The target is a pimeloyl-ACP methyl ester carboxylesterase from Bacillota: MSGGGTSSPVLDFKSLYSLLSDDYKIVVVEKFGYGFSDVVDKERSIDSILEDSRTALTKAGVVGPYVLCPHSMSGIEALYWKQKYPEEVEAIIGLDMAVPEAYEDYKINIPMLKISQFAARVGITRILPGISESEAIKNGTLSDLDKELYRAIFYEKTATTTMLNEVSAIKENAKIVHNNGVPQFPMLLFVSNGIGTGWEEKLWIEYQSSYIENVENVKFINLDFPHYVHDYEYRKISEEIKAFLTKIHNSNKSIW

The starting binder is a nanobody, numbered sequentially along its chain: EVQLVESGGGLVQPGGSLTLSCAASGFIFENSLMAWYRQAPGKKRELVAYILPIGITDYMDSVKGRFTISRDNAKNSVYLQMNSLRAEDTAVYYCAKVNLRRRRSGNEDGTYWGQGTLVTVSS

In silico complex, binder last:
Amino acid sequence: MSGGGTSSPVLDFKSLYSLLSDDYKIVVVEKFGYGFSDVVDKERSIDSILEDSRTALTKAGVVGPYVLCPHSMSGIEALYWKQKYPEEVEAIIGLDMAVPEAYEDYKINIPMLKISQFAARVGITRILPGISESEAIKNGTLSDLDKELYRAIFYEKTATTTMLNEVSAIKENAKIVHNNGVPQFPMLLFVSNGIGTGWEEKLWIEYQSSYIENVENVKFINLDFPHYVHDYEYRKISEEIKAFLTKIHNSNKSIW
Amino acid sequence: EVQLVESGGGLVQPGGSLTLSCAASGFIFENSLMAWYRQAPGKKRELVAYILPIGITDYMDSVKGRFTISRDNAKNSVYLQMNSLRAEDTAVYYCAKVNLRRRRSGNEDGTYWGQGTLVTVSS
């Protein structure tokens, strides 16, 4: 599950999920306005986002329960999924995921978002040097063909109307998820050094630390890398994911 | 119930070293922000250092490079190694379990305190 501004979720996560695909069924959800999915001008309430994802999985014949792997802003969506349909979510593996408190005092610069959207739609972003060089392109394991495809998708899918509608709704969505409380279930949370999040580095880490304070079944791992940790530490993350999932499934077998 | 028990305080000469210990119980220690505060006679209690669950630390300016906070999650313990001690470090030192959200808003509500251990730096 990708956060806001990740124009190609399938390519952005490829360095990580390529190390997991032999052992697990991998599903990458591309929301409206992302990757190869359509751009739509519709409400992005937390319920609408959740139902879009559930509908996509149902149509693909993917049956739960799921292990959700959110990055950044999609942590809010994953937590809400667990809160509303707790039987559908077995665990969360957070890739530097946001928690609801991070958005409580968040200031949305709507005029700047509109300027960025205009620049992307008229092609001004194509003249800016290096603007299409994502962390997945710089630091991941993408082939030259995949890198070129990601650059192409970036120019088409940057600052889509759907993305802007999601950013505009994030404070209200996070407030709903905050008010529902912290769910108790297995979590593996990777935390960046806070660089590239849009928050002060220490403050970003503090929000996530506060969120899990009373969660019994959490593993919390700091990675001294920027926000897209899965594009730097995909090997370490894959190893920790495998160990975590083995432990959960062995515990479930012991109960049976 | 949250319990915090400090030890290791005492009298030490200027330039000396001391290690404070805090044994914790009654909460999920490995998930908690732990801190050391101090209170000198006639002064307000002040934050000395804190340590996040993942081991990231911060210090007040006057102790940077002299003091080291650490934690041992297997022993439910937090430590303050104090080196190059000065007379102005004389205080009662408190172990604390801190509510991060309330601390960020300048509120100490939801903070749990130990009994304190006296550190005296005197020639």

All structures and changes in binding described here come from computer predictions, not from measurements.

The first variant carries L52I, in the binder's CDR2, and is a poorer predicted binder than the starting design. L52 rests against I205 and E206 on a target helix, whereas the isoleucine version cannot be placed on the target with confidence. The two residues are the same size, but isoleucine branches closer to the backbone, so shape may matter here. The starting design remains the baseline.

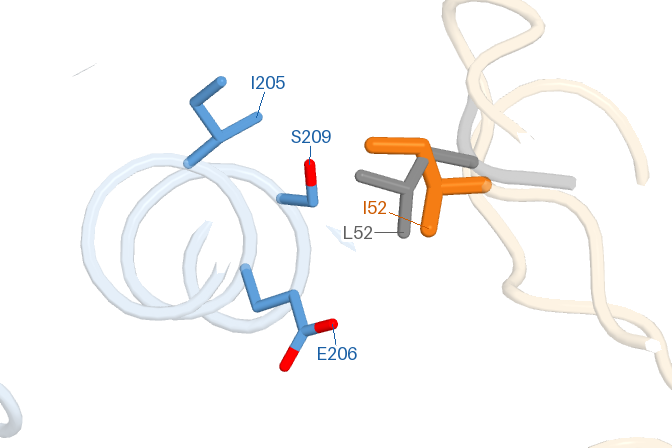
L52I beside target I205, E206 and S209, with the old side chain in gray, the new one in orange and target residues in blue. Each close-up shows one of several predicted models, with close polar atoms joined by dashes; some don't hold up in repeat predictions, and the text doesn't count them.

I54F, also in CDR2, leaves predicted binding about where it was. I54 lies against F220 and N222 on a target strand, and the phenylalanine keeps both contacts while reaching target I205 as well. Either hydrophobic side chain seems to serve this patch, and the baseline is unchanged.

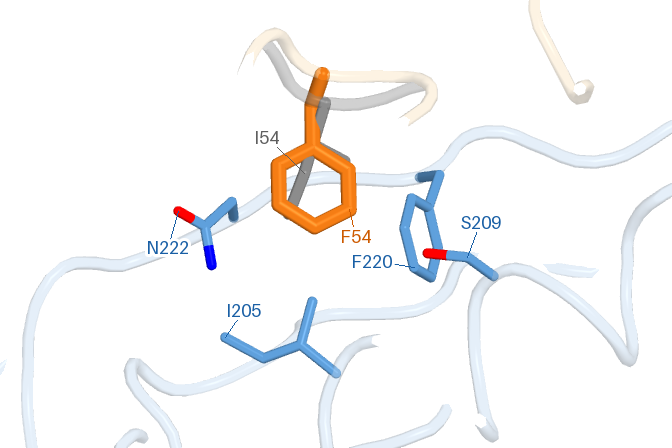
I54F with target I205, S209, F220 and N222.

Pairing I28V in CDR1 with R101H in CDR3 gives a poorer predicted binder. In the baseline, I28 touches target N214 and E216, while R101 forms salt bridges with target E101 and E104 and a hydrogen bond with H178. The variant has no reliable pose to compare. A shorter, mostly neutral histidine would probably give up the salt bridges, but the smaller valine could also contribute, and neither mutation is kept.

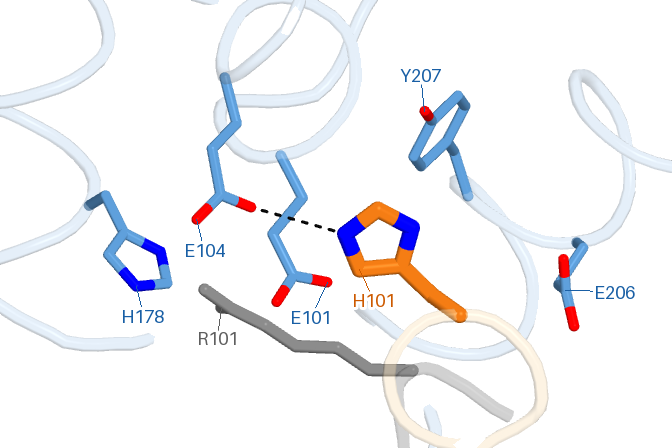
R101H with target E101, E104, H178, E206 and Y207.

With I56T in CDR2, the nanobody is again a poorer predicted binder. I56 makes a hydrophobic contact with target I205, and the binding mode becomes uncertain once it is replaced. Threonine is smaller and more polar, so it plausibly covers that surface less well. I56 stays.

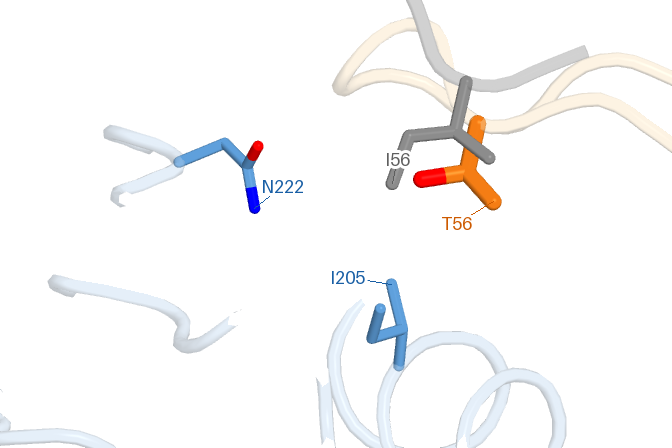
I56T near target I205 and N222.

N31M in CDR1 and D58I in CDR2 together make a poorer predicted binder. N31 hydrogen bonds to the target backbone at I212 and V215, and D58 forms a salt bridge with target K202. Neither hydrophobic replacement can reproduce those polar interactions, which is a likely explanation, although the variant yields no trustworthy complex and the two effects cannot be separated. Both mutations are dropped.

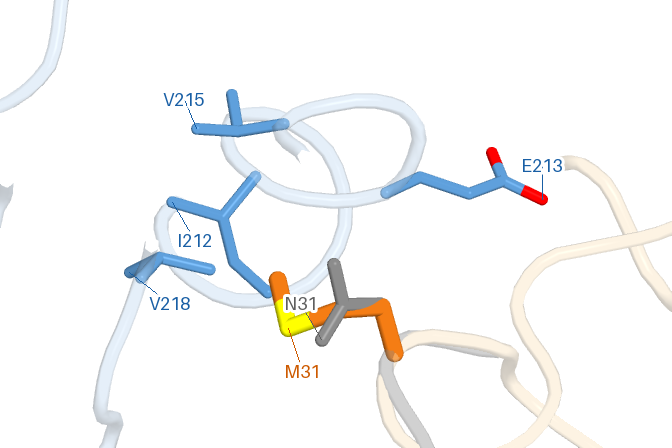
N31M, with the variant laid onto the earlier design's pose, beside target I212, E213, V215 and V218.

I54F returns alongside S105R in CDR3, and this variant is a better predicted binder. S105 has no consistent partner, but the long, positively charged arginine reaches target E104 to form a salt bridge. F54 sits against target V191, I205, F220 and N222. Since I54F alone made little difference, the gain appears to depend on S105R, either by itself or together with the ring. Both mutations enter the baseline.

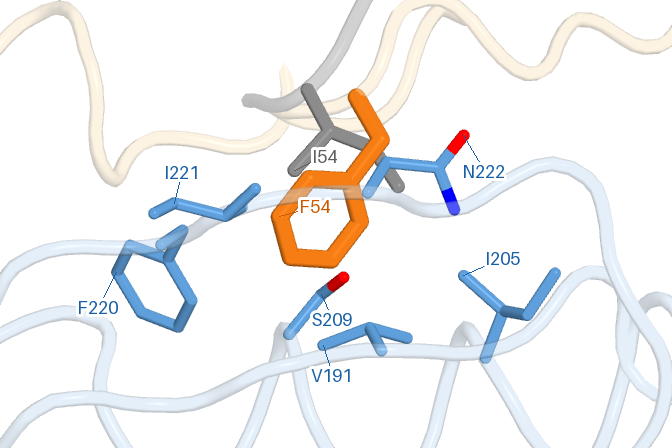
I54F among target V191, I205, S209, F220, I221 and N222.

Combining L52I with F54S produces a far poorer predicted binder. In the baseline, L52 touches target E206 and F54 covers the patch around target V191, I205 and F220, while the variant finds no dependable placement. Serine is presumably too small and polar to stand in for the ring, but L52I was already unfavorable alone, so both may contribute. The baseline holds.

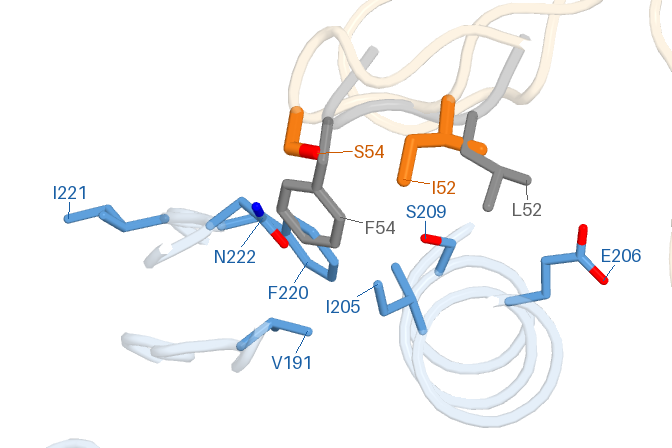
F54S and L52I with target V191, I205, E206, S209, F220, I221 and N222.

L33T, in CDR1, yields a better predicted binder. L33 makes no persistent contact and T33 only grazes target S209, so local contacts explain little. Elsewhere, F54 gains contact with target I221, I56 with target E201, and N99 a hydrogen bond to target E213. Meanwhile N31 loses its contacts with target E213 and V215, and R104 its salt bridge to target E101. A smaller residue at 33 may let the surrounding loops settle differently. T33 is carried forward.

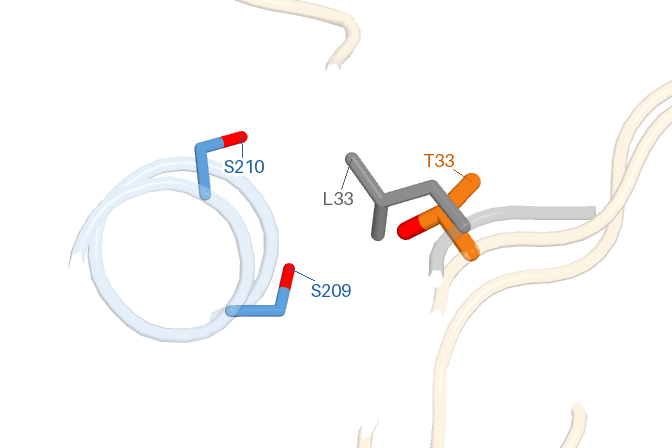
L33T next to target S209 and S210.

The conservative mutation K97R, at the base of CDR3, also makes a better predicted binder. Arginine preserves the lysine's salt bridge with target E213 and adds a hydrogen bond to target N214. Its broad guanidinium group can engage neighboring partners at once, which probably suits this end of the target helix. R97 joins the baseline.

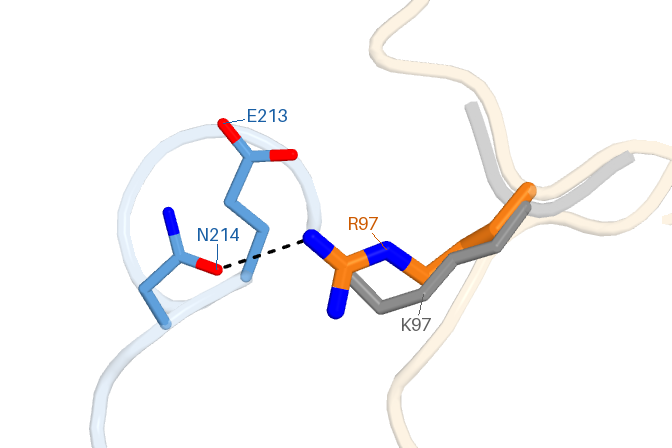
K97R with target E213 and N214.

Tried on this newer baseline, L52I is once more a poorer predicted binder. This time there is a pose to inspect: leucine contacts target K202 and E206, and isoleucine keeps both and adds I205. The contacts therefore do not explain the loss, though the repeated result suggests that branching near the backbone fits poorly here. L52 is retained.

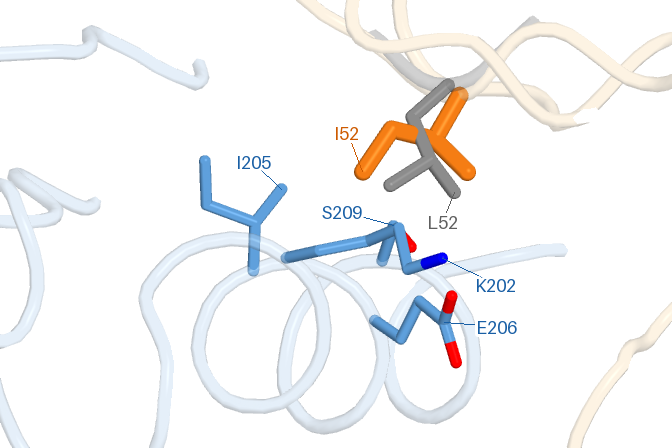
L52I with target K202, I205, E206 and S209.

L100P in CDR3 gives a better predicted binder. Proline maintains the leucine's contact with target E206 and also meets S210. Around it, binder Y50 gains a hydrogen bond to target E206, L52 comes against target I205, and the backbone of R101 hydrogen bonds to target S210. Proline restricts the backbone and may hold the loop in a shape that matches the helix. This variant becomes the baseline.

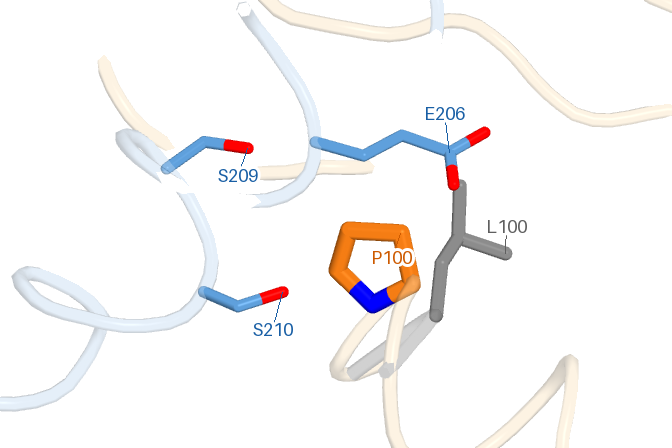
L100P against target E206, S209 and S210.

Further along CDR3, R104W makes a far poorer predicted binder. R104 lies on target L203 and forms a salt bridge with E206, despite sitting near the positive charge of target K202. With tryptophan the pose shifts, and the ring lands against target P100, E104, A174, K175 and H178. Binder R102 and R103 pick up contacts, but Y50 and L52 both lose hold of target E206. The new packing apparently cannot repay the disruption around that glutamate, and R104 stays.

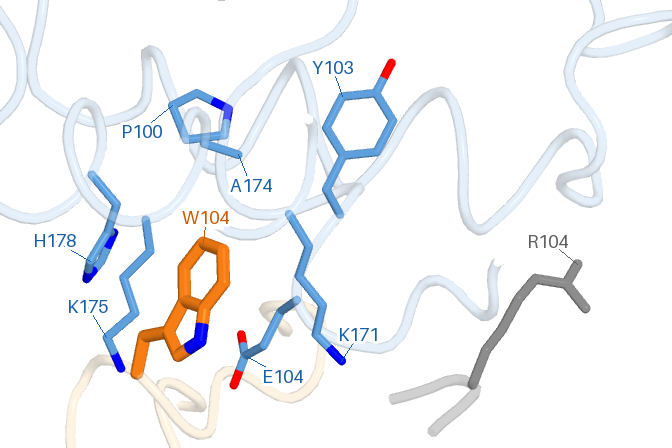
R104W, with the old binder laid onto the new pose, among target P100, Y103, E104, K171, A174, K175 and H178.

T33S is neither a better nor a poorer predicted binder to any clear degree. Serine, like threonine, only brushes target S209, and binder I56 gains a contact with target I205. This fits the idea that position 33 benefits from a small, polar side chain more than from any particular contact. The baseline keeps T33.

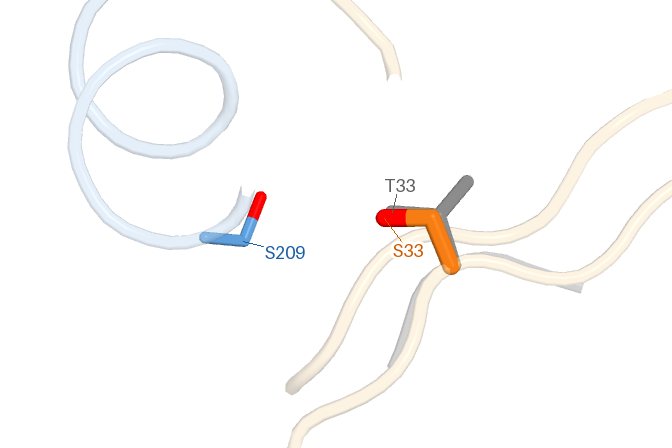
T33S beside target S209.

F54S on its own results in a far poorer predicted binder. The phenylalanine spans target V191, I205, F220, I221 and N222, of which serine reaches only N222. Binder P53 also loses target F220, L52 loses target K202, and N31 changes partners. Uncovering the hydrophobic patch is the likely cause, and the mutation is not kept.

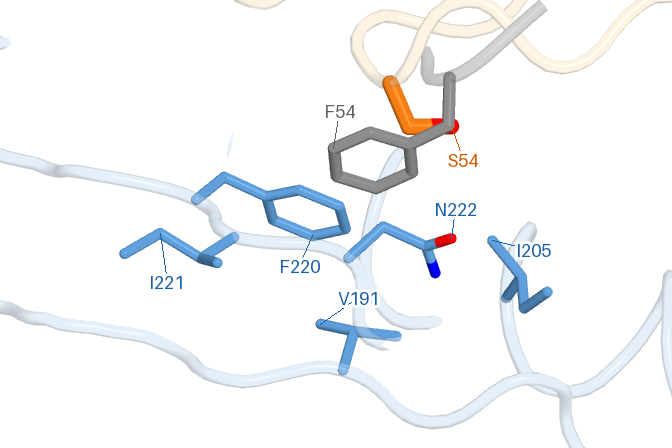
F54S with target V191, I205, F220, I221 and N222.

The best design overall carries L33T, I54F, K97R, L100P and S105R. It is a far better predicted binder than the start, with a confidently modelled interface.

Its sequence is: EVQLVESGGGLVQPGGSLTLSCAASGFIFENSTMAWYRQAPGKKRELVAYILPFGITDYMDSVKGRFTISRDNAKNSVYLQMNSLRAEDTAVYYCARVNPRRRRRGNEDGTYWGQGTLVTVSS

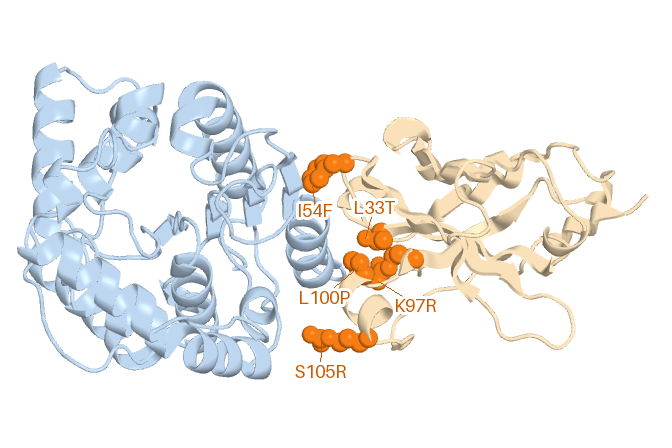
The whole final complex, with the target in pale blue, the binder in pale orange and side chains that differ from the start as orange spheres.

The predictions favor a binder that covers the target's hydrophobic patch at V191, I205 and F220 with CDR2. Binder position 54 needs a substantial nonpolar side chain, with phenylalanine and isoleucine comparable where they were compared directly. Leucine is preferred at 52 and isoleucine at 56. Polar contacts flank this patch, from binder D58 to target K202 and from binder N31 to the target backbone, though those two positions were only changed together.

For the target's glutamates, the predictions favor arginines in CDR3. In the final model, binder R97 and R102 pair with target E213, R101 and R104 with target E206, and R105 with target E101 and E104. Binder Y50 and N99 add hydrogen bonds to the same helix that carries E206 and E213. Proline at 100 and a small residue at 33, threonine or serine, seem to help seat these contacts.

The changes to avoid, as modelled, are above all serine at 54 and tryptophan at 104, followed by isoleucine at 52, threonine at 56, and the pairs I28V with R101H and N31M with D58I.